Designing an antibody against a WYL domain-containing protein

The target is a WYL domain-containing protein from Hyphomicrobiales: MRQLYGTRGFLAWLDERARGQEPSSIDSDTTPLEQIDDLFYRYVAGRTLTHRREFRCVKVEKNPVWEFKTPDVRIFGWFPMKDCFVAVYGDSADRVKDHDLYRGYRLEVRRIRREMGVEESLYGEGSVPNDVLSP

The starting binder is an antibody Fv: VH: QVQLVQSGAEVKKPGASVKVSCKASGYPFLKYPMHWVRQAPGQGLEWMGRIRPIFGYAKYAPRLQDRVTMTRDTSTSTVYMELSSLRSEDTAVYYCARLDYQRSLDYWGQGTTVTVSS VL: DVVMTQSPLSLPVTLGQPASISCKSSQSLQTKRGNNYLHWFQQRPGQSPRRLIYKASNRASGVPDRFSGSGSGTDFTLKISRVEAEDVGVYYCMQSYSTLETFGQGTRLEIK

Folding the sequences together gives this model.
Amino acid sequence: MRQLYGTRGFLAWLDERARGQEPSSIDSDTTPLEQIDDLFYRYVAGRTLTHRREFRCVKVEKNPVWEFKTPDVRIFGWFPMKDCFVAVYGDSADRVKDHDLYRGYRLEVRRIRREMGVEESLYGEGSVPNDVLSP
Amino acid sequence: QVQLVQSGAEVKKPGASVKVSCKASGYPFLKYPMHWVRQAPGQGLEWMGRIRPIFGYAKYAPRLQDRVTMTRDTSTSTVYMELSSLRSEDTAVYYCARLDYQRSLDYWGQGTTVTVSS
Amino acid sequence: DVVMTQSPLSLPVTLGQPASISCKSSQSLQTKRGNNYLHWFQQRPGQSPRRLIYKASNRASGVPDRFSGSGSGTDFTLKISRVEAEDVGVYYCMQSYSTLETFGQGTRLEIK
């Protein structure tokens, strides 16, 4: 079973702001929160996720930041080790795309990781799917 | 076949604590928040709080937040509600209830009677 | 906190006759998309509550079609077209618009 954690700020955002959101697409029958819960359930259950559609490395670099994706949501964080994700920020997919917030969120995740006093061995390495998720 | 099965009745003295369990089956436990609702004798329903099992993150009713703790065990698909510093006013039936994606409580446990008496 | 006010609190009804229960909220429960996060529950004597209506007007699975819900914003109604003996119990509205869910006080339905 894969591990999943969230910062206090992320968990508050999930309970308060994500909870109240409705789908941005007229064709979507699921809320953003339902999309997140389904994705994270499949992640924790060890199911295969689709690279680039459901998760990706934001930028190839040492100790990279990763994002999880649903139709309506983007979630930024990092993998301290394979099959262990720490969610730090969530935002609507439209807002992230419309304002090009990927770099900003990447830098914020890297800042928060440093400020939390995380051991350097828990920054995680690798920029390809096999480095962060078991098949 | 969603089932929520709660632990048995409890009798406690004022000042003690009680921990009620709710075991879920028949659905993906980690996908759905669990709420706790209590009902004092002859009274209406009072929302106590909720827990999101995948993270163990809980939100509590402000009137109770200093005395209530909600936790879960993912390996047994069980949520727990612990209420401390019990008073006679805490005598009630305690229910767990699952939140669905209509933001409504679609399945309820059978209830656990907690009696607080001197 | 969003205050939910039910009326009447006690509702004696003759078998086969209609019943109507009002629920009013201290603030609108309607989202920009038009969803009303108001739900109705039935609690029969000695039993756990069960869901009847979700999002104001949607009947839950297994609930007889004599139950219907209506209303929007702050004013909501649960109707039973023909009361049966099994309908005896207490009926609650609940809002989930706020992150702090709240219930109405309940309406006790009894057969005359």

The largely helical target site includes a hydrophobic patch (Leu4, Tyr5, Phe10, Leu11, Leu14, Phe40, Val44), many acidic residues (Asp15, Glu16, Glu22, Glu34, Asp37, Asp38) and the basic Arg19. Numbering is sequential along each chain. All complexes here are modelled, and all outcomes are predicted from them rather than measured. Each mutant is compared with the reference, the best design so far.

Heavy-chain Arg52 touches target Leu33 and forms a salt bridge with Asp37, while light-chain Thr31 hydrogen-bonds to target Glu22. Is Arg52Tyr with Thr31Ser something we would regret ordering?

Prediction: Probably; modelled binding gets much worse. Tyr52 hydrogen-bonds to target Asp15, and Ser31 has no steady contact. Leaving target Asp37 without a positive partner may be costly, though neither change is isolated.

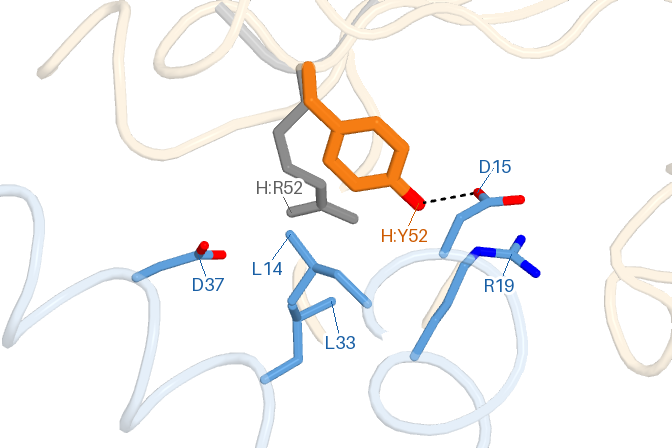
Heavy-chain Arg52Tyr, with the old side chain gray, the new one orange, and target Asp15, Leu33 and Asp37 blue. In every panel, a dashed line is a polar contact in that particular model; a bond that most other predictions lack is treated as absent in the text.

Light-chain Arg33 lies against target Glu22 and Pro23, hydrogen-bonding to the latter's backbone. Would the antibody bind better or worse after Arg33Lys?

Prediction: Neither; binding is expected to be similar, and the reference stays. Lysine keeps the charge, the hydrogen bond and the Glu22 contact, which apparently suffices.

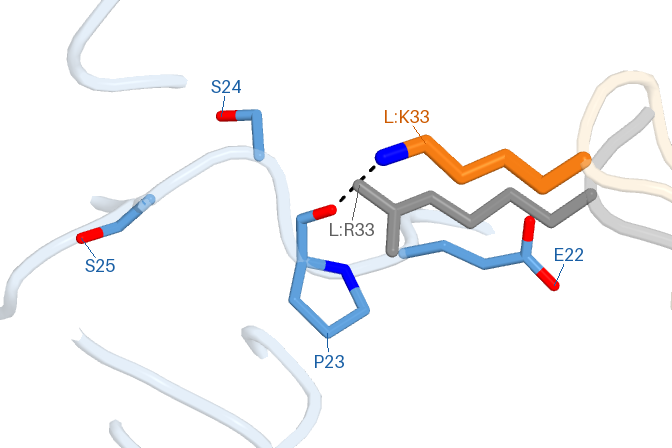
Light-chain Arg33Lys beside target Glu22 and Pro23.

Heavy-chain Pro28 rests on target Tyr41, and light-chain Thr31 hydrogen-bonds to target Glu22. Is Pro28Ile with Thr31Ser neutral for binding?

Prediction: No, it is computed to be beneficial, and both changes enter the reference. Ile28 still meets target Tyr41, while Ser31 only grazes target Glu22. Isoleucine may cover the aromatic ring better, but the contacts do not settle which change helps.

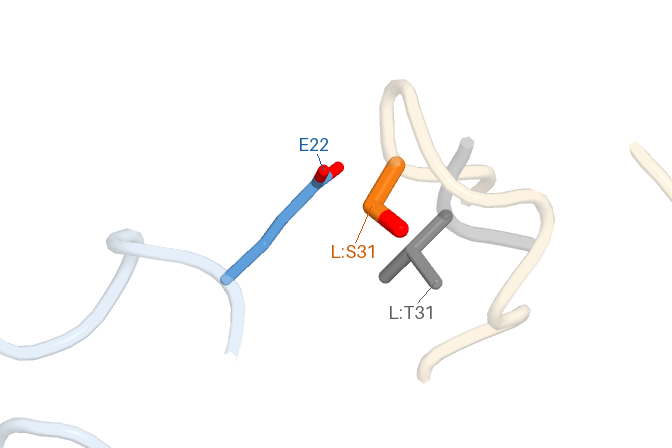
Light-chain Thr31Ser beside target Glu22.

Heavy-chain Phe55 nestles among target Leu4, Tyr5, Phe10, Leu11, Leu14 and Phe40. Say we engineer in Phe55Leu: gain, loss, or no real change?

Prediction: A large loss in modelled binding. Leucine no longer reaches target Phe10, Leu14 or Phe40, suggesting that this patch needs the ring's size as well as its hydrophobicity.

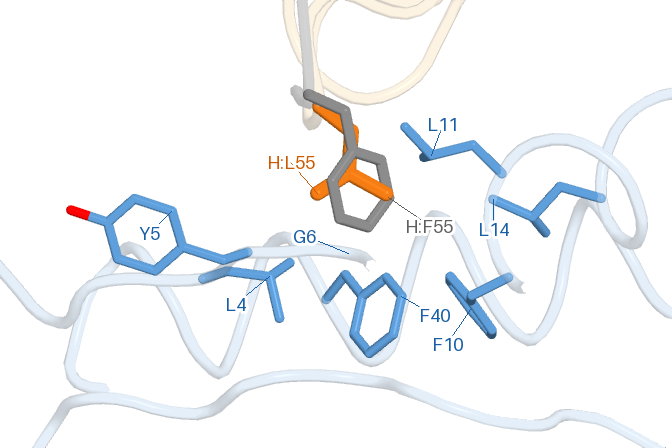
Heavy-chain Phe55Leu among target Leu4, Phe10, Leu14 and Phe40.

Heavy-chain Tyr101 touches target Glu34 and hydrogen-bonds to Asp37. Heavy-chain Arg103 hydrogen-bonds to the backbone of target Arg19, despite their like charges. What do Tyr101Pro and Arg103Gln together do to affinity?

Prediction: They reduce the expected affinity. Pro101 touches only target Glu34, and Gln103 finds no lasting partner. The lost contacts probably outweigh any relief from repulsion.

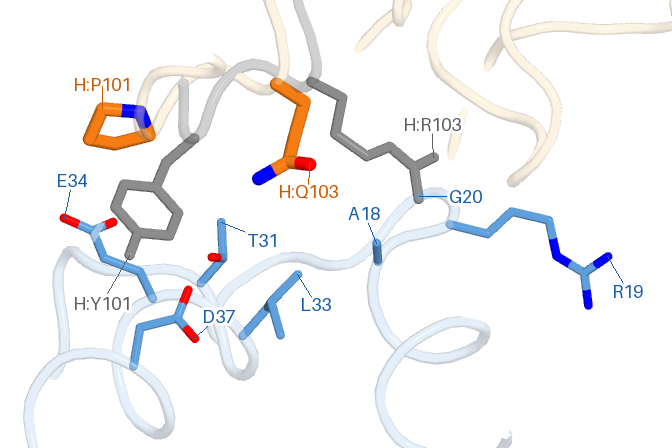
Heavy-chain Tyr101Pro and Arg103Gln near target Arg19, Glu34 and Asp37.

In the current reference, heavy-chain Arg50 and Arg52 both pair with target Asp15; the former also lies near target Arg19, and the latter touches target Leu33. Would Arg50Glu with Arg52Val be a step backward?

Prediction: Yes, computed binding worsens greatly. The antibody cannot be placed reliably, so its new contacts are unknown. Removing two positive charges and adding a negative one beside an aspartate is a plausible cause.

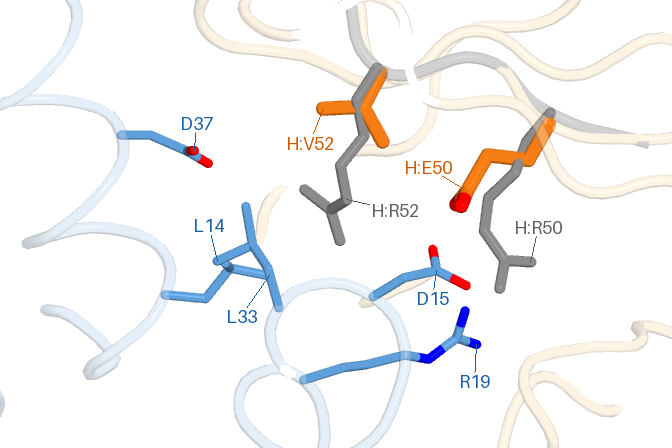
Heavy-chain Arg50Glu and Arg52Val, overlaid on the reference pose, near target Asp15, Arg19 and Leu33.

Light-chain Lys32 has no steady target contact, whereas light-chain Glu101 forms a salt bridge with target Arg19. Would we regret ordering Lys32Asn with Glu101Ser?

Prediction: Probably; predicted binding falls sharply. Neither new residue engages the target. Heavy-chain Arg103 also loses its bond to target Arg19, and light-chain Thr99 leaves target Glu16. The missing salt bridge seems the likeliest cause, though losing the lysine may contribute.

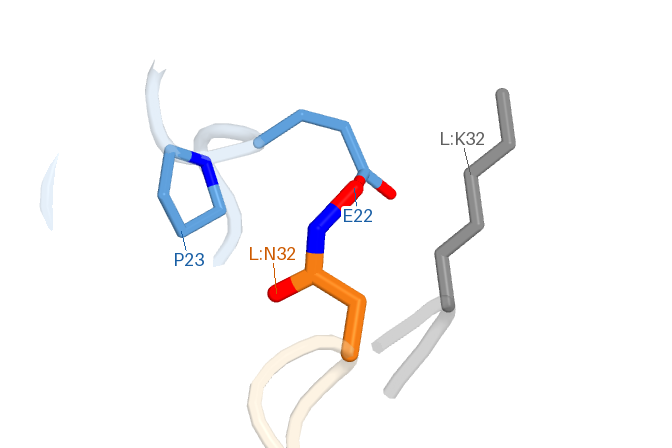
Light-chain Lys32Asn with target Glu22 and Pro23.

Heavy-chain Lys31 pairs with target Asp38 and leans on Tyr41, while light-chain Lys32 has no regular partner. Would binding be better or worse after Lys31His with Lys32Phe?

Prediction: Much worse, according to the model, with no trustworthy pose from which to read contacts. Both changes remove positive charge, which may weaken attraction to this acidic site.

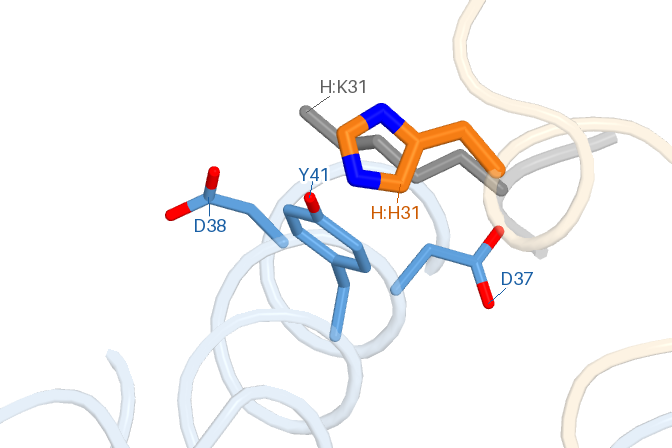
Heavy-chain Lys31His, overlaid on the reference pose, near target Asp38 and Tyr41.

Heavy-chain Tyr101 and Arg103 hydrogen-bond to target Asp37 and the Arg19 backbone, respectively. Is Tyr101Asn with Arg103Met neutral?

Prediction: No, it is expected to be strongly detrimental. Asn101 hydrogen-bonds to target Glu34 instead, and Met103 merely rests against target Arg19. These contacts appear to be poor substitutes for the original bonds.

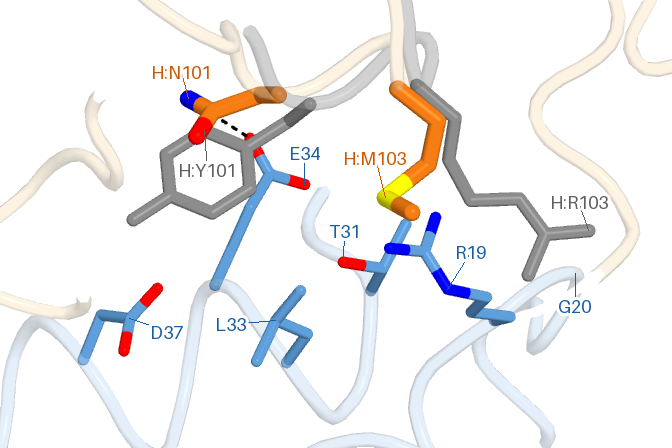
Heavy-chain Tyr101Asn and Arg103Met near target Arg19, Glu34 and Asp37.

Heavy-chain Pro33, in CDR-H1, makes no consistent target contact. Say we introduce Pro33Arg: gain, loss, or no real change?

Prediction: A gain in modelled binding, so this mutant becomes the reference. Arg33 forms a salt bridge with target Asp15, and heavy-chain Arg52 gains a hydrogen bond to the backbone of target Leu14. A long, positive side chain seems to bring an idle position within reach of the acidic surface.

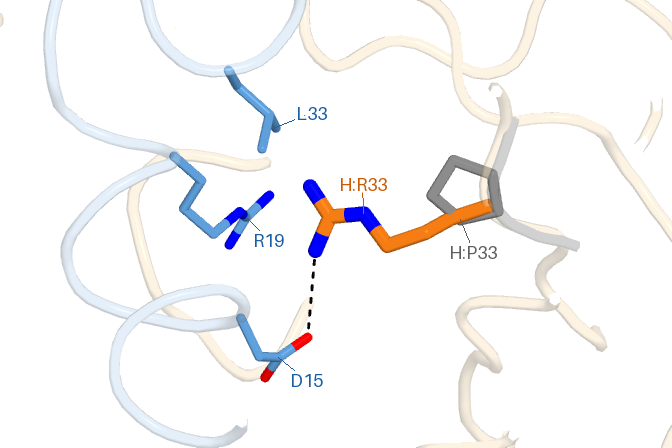
Heavy-chain Pro33Arg near target Asp15, Arg19 and Leu33.

Heavy-chain Tyr101 now lies across target Leu33, Glu34 and Asp37, hydrogen-bonding to the last. What does Tyr101Pro alone do to affinity?

Prediction: It greatly reduces computed affinity. Proline retains only the Glu34 contact, and the newly gained bonds to target Asp15 and Leu14 disappear. Tyrosine probably steadies its neighbours as well as supplying a ring and hydroxyl.

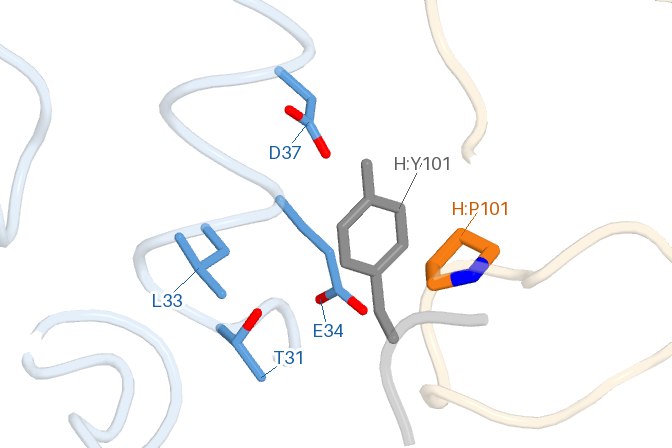
Heavy-chain Tyr101Pro beside target Leu33, Glu34 and Asp37.

Heavy-chain Ile28 touches target Tyr41, and heavy-chain Tyr101 spans target Leu33, Glu34 and Asp37. Would Ile28Pro with Tyr101Pro be a step backward?

Prediction: Yes, predicted binding is far worse. Pro28 still meets target Tyr41, but Pro101 reaches only target Glu34. The pose shifts, the same bonds to target Asp15 and Leu14 break, and heavy-chain Leu30 leaves target Tyr41. Losing the tyrosine could by itself explain a large drop.

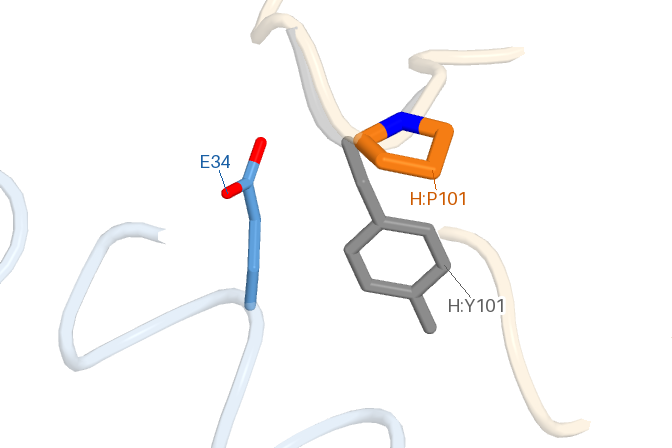
Heavy-chain Tyr101Pro beside target Glu34, with the reference overlaid on the mutant's pose.

Heavy-chain Arg52 now pairs with target Asp37 and hydrogen-bonds to the Leu14 backbone, while heavy-chain Leu99 has no stable target contact. Is Arg52Tyr with Leu99Glu an order we would regret?

Prediction: No, modelled binding improves, and both changes join the reference. Tyr52 touches target Leu14 and hydrogen-bonds to Asp15, while Glu99 forms a salt bridge with target Arg19. Heavy-chain Arg33 switches from target Asp15 to Asp37 and also meets Leu33. The first mutant lacked this replacement partner for Asp37, which may explain why tyrosine is acceptable now, although neither change can be credited alone.

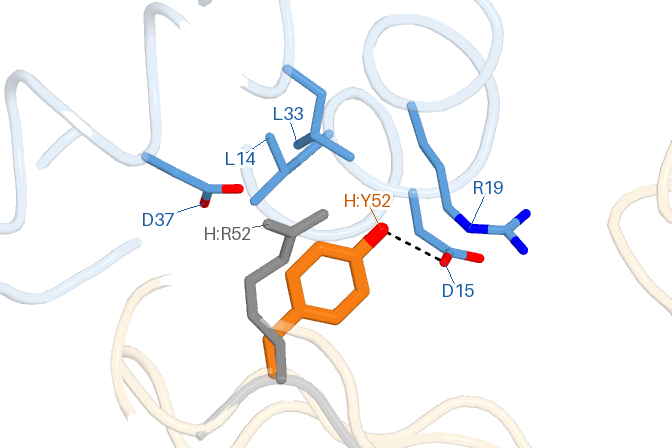
Heavy-chain Arg52Tyr near target Leu14, Asp15 and Asp37.

Heavy-chain Arg103 now touches target Arg19 and hydrogen-bonds to the Gly20 backbone. Light-chain Arg33 touches target Glu22 and hydrogen-bonds to the Pro23 backbone. Would binding be better or worse after heavy-chain Arg103Asn with light-chain Arg33Phe?

Prediction: Worse, the model suggests. Asn103 bonds to the backbone of target Ala18 instead, and Phe33 touches target Glu22 and Pro23 without a hydrogen bond. Light-chain Tyr37 gains contact with target Gly20, but light-chain Ser31 loses the bond it makes to target Glu22 in the reference. Lost charge and hydrogen bonding around this loop are likely costs.

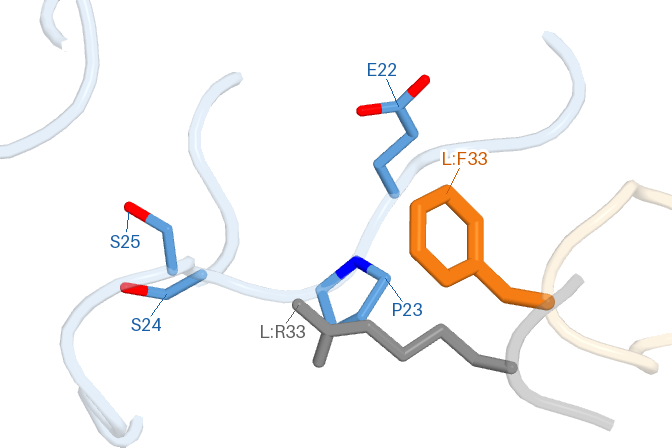
Light-chain Arg33Phe beside target Glu22 and Pro23.

The best design carries heavy-chain Pro28Ile, Pro33Arg, Arg52Tyr and Leu99Glu, plus light-chain Thr31Ser. Its interface is modelled confidently, and it is predicted to bind far better than the starting antibody: VH: QVQLVQSGAEVKKPGASVKVSCKASGYIFLKYRMHWVRQAPGQGLEWMGRIYPIFGYAKYAPRLQDRVTMTRDTSTSTVYMELSSLRSEDTAVYYCAREDYQRSLDYWGQGTTVTVSS VL: DVVMTQSPLSLPVTLGQPASISCKSSQSLQSKRGNNYLHWFQQRPGQSPRRLIYKASNRASGVPDRFSGSGSGTDFTLKISRVEAEDVGVYYCMQSYSTLETFGQGTRLEIK

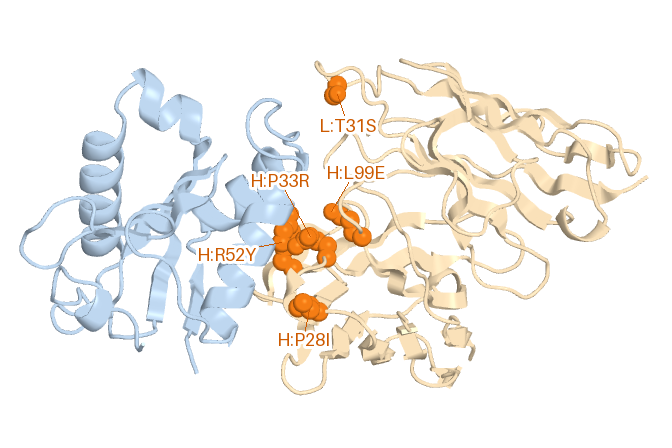
The final complex, with the target pale blue, the antibody pale orange and the changed side chains as orange spheres.

For this target, the predictions favor large aromatic anchors: heavy-chain Phe55 in the hydrophobic patch and heavy-chain Tyr101 against target Leu33, Glu34 and Asp37. The best design also sets aliphatic heavy-chain Ile28 and Leu30 against target Tyr41.

Around these anchors, they favor matched charges. Heavy-chain Lys31, Arg33 and Arg50 meet target Asp38, Asp37 and Asp15, respectively, while heavy-chain Glu99 and light-chain Glu101 meet target Arg19. Arginine or lysine serves at light-chain position 33, and tyrosine appears to suit heavy-chain position 52 when Arg33 and Glu99 accompany it on that chain. The predictions argue against shrinking the anchors, stripping positive charge from the interface, or giving up a salt bridge without a replacement.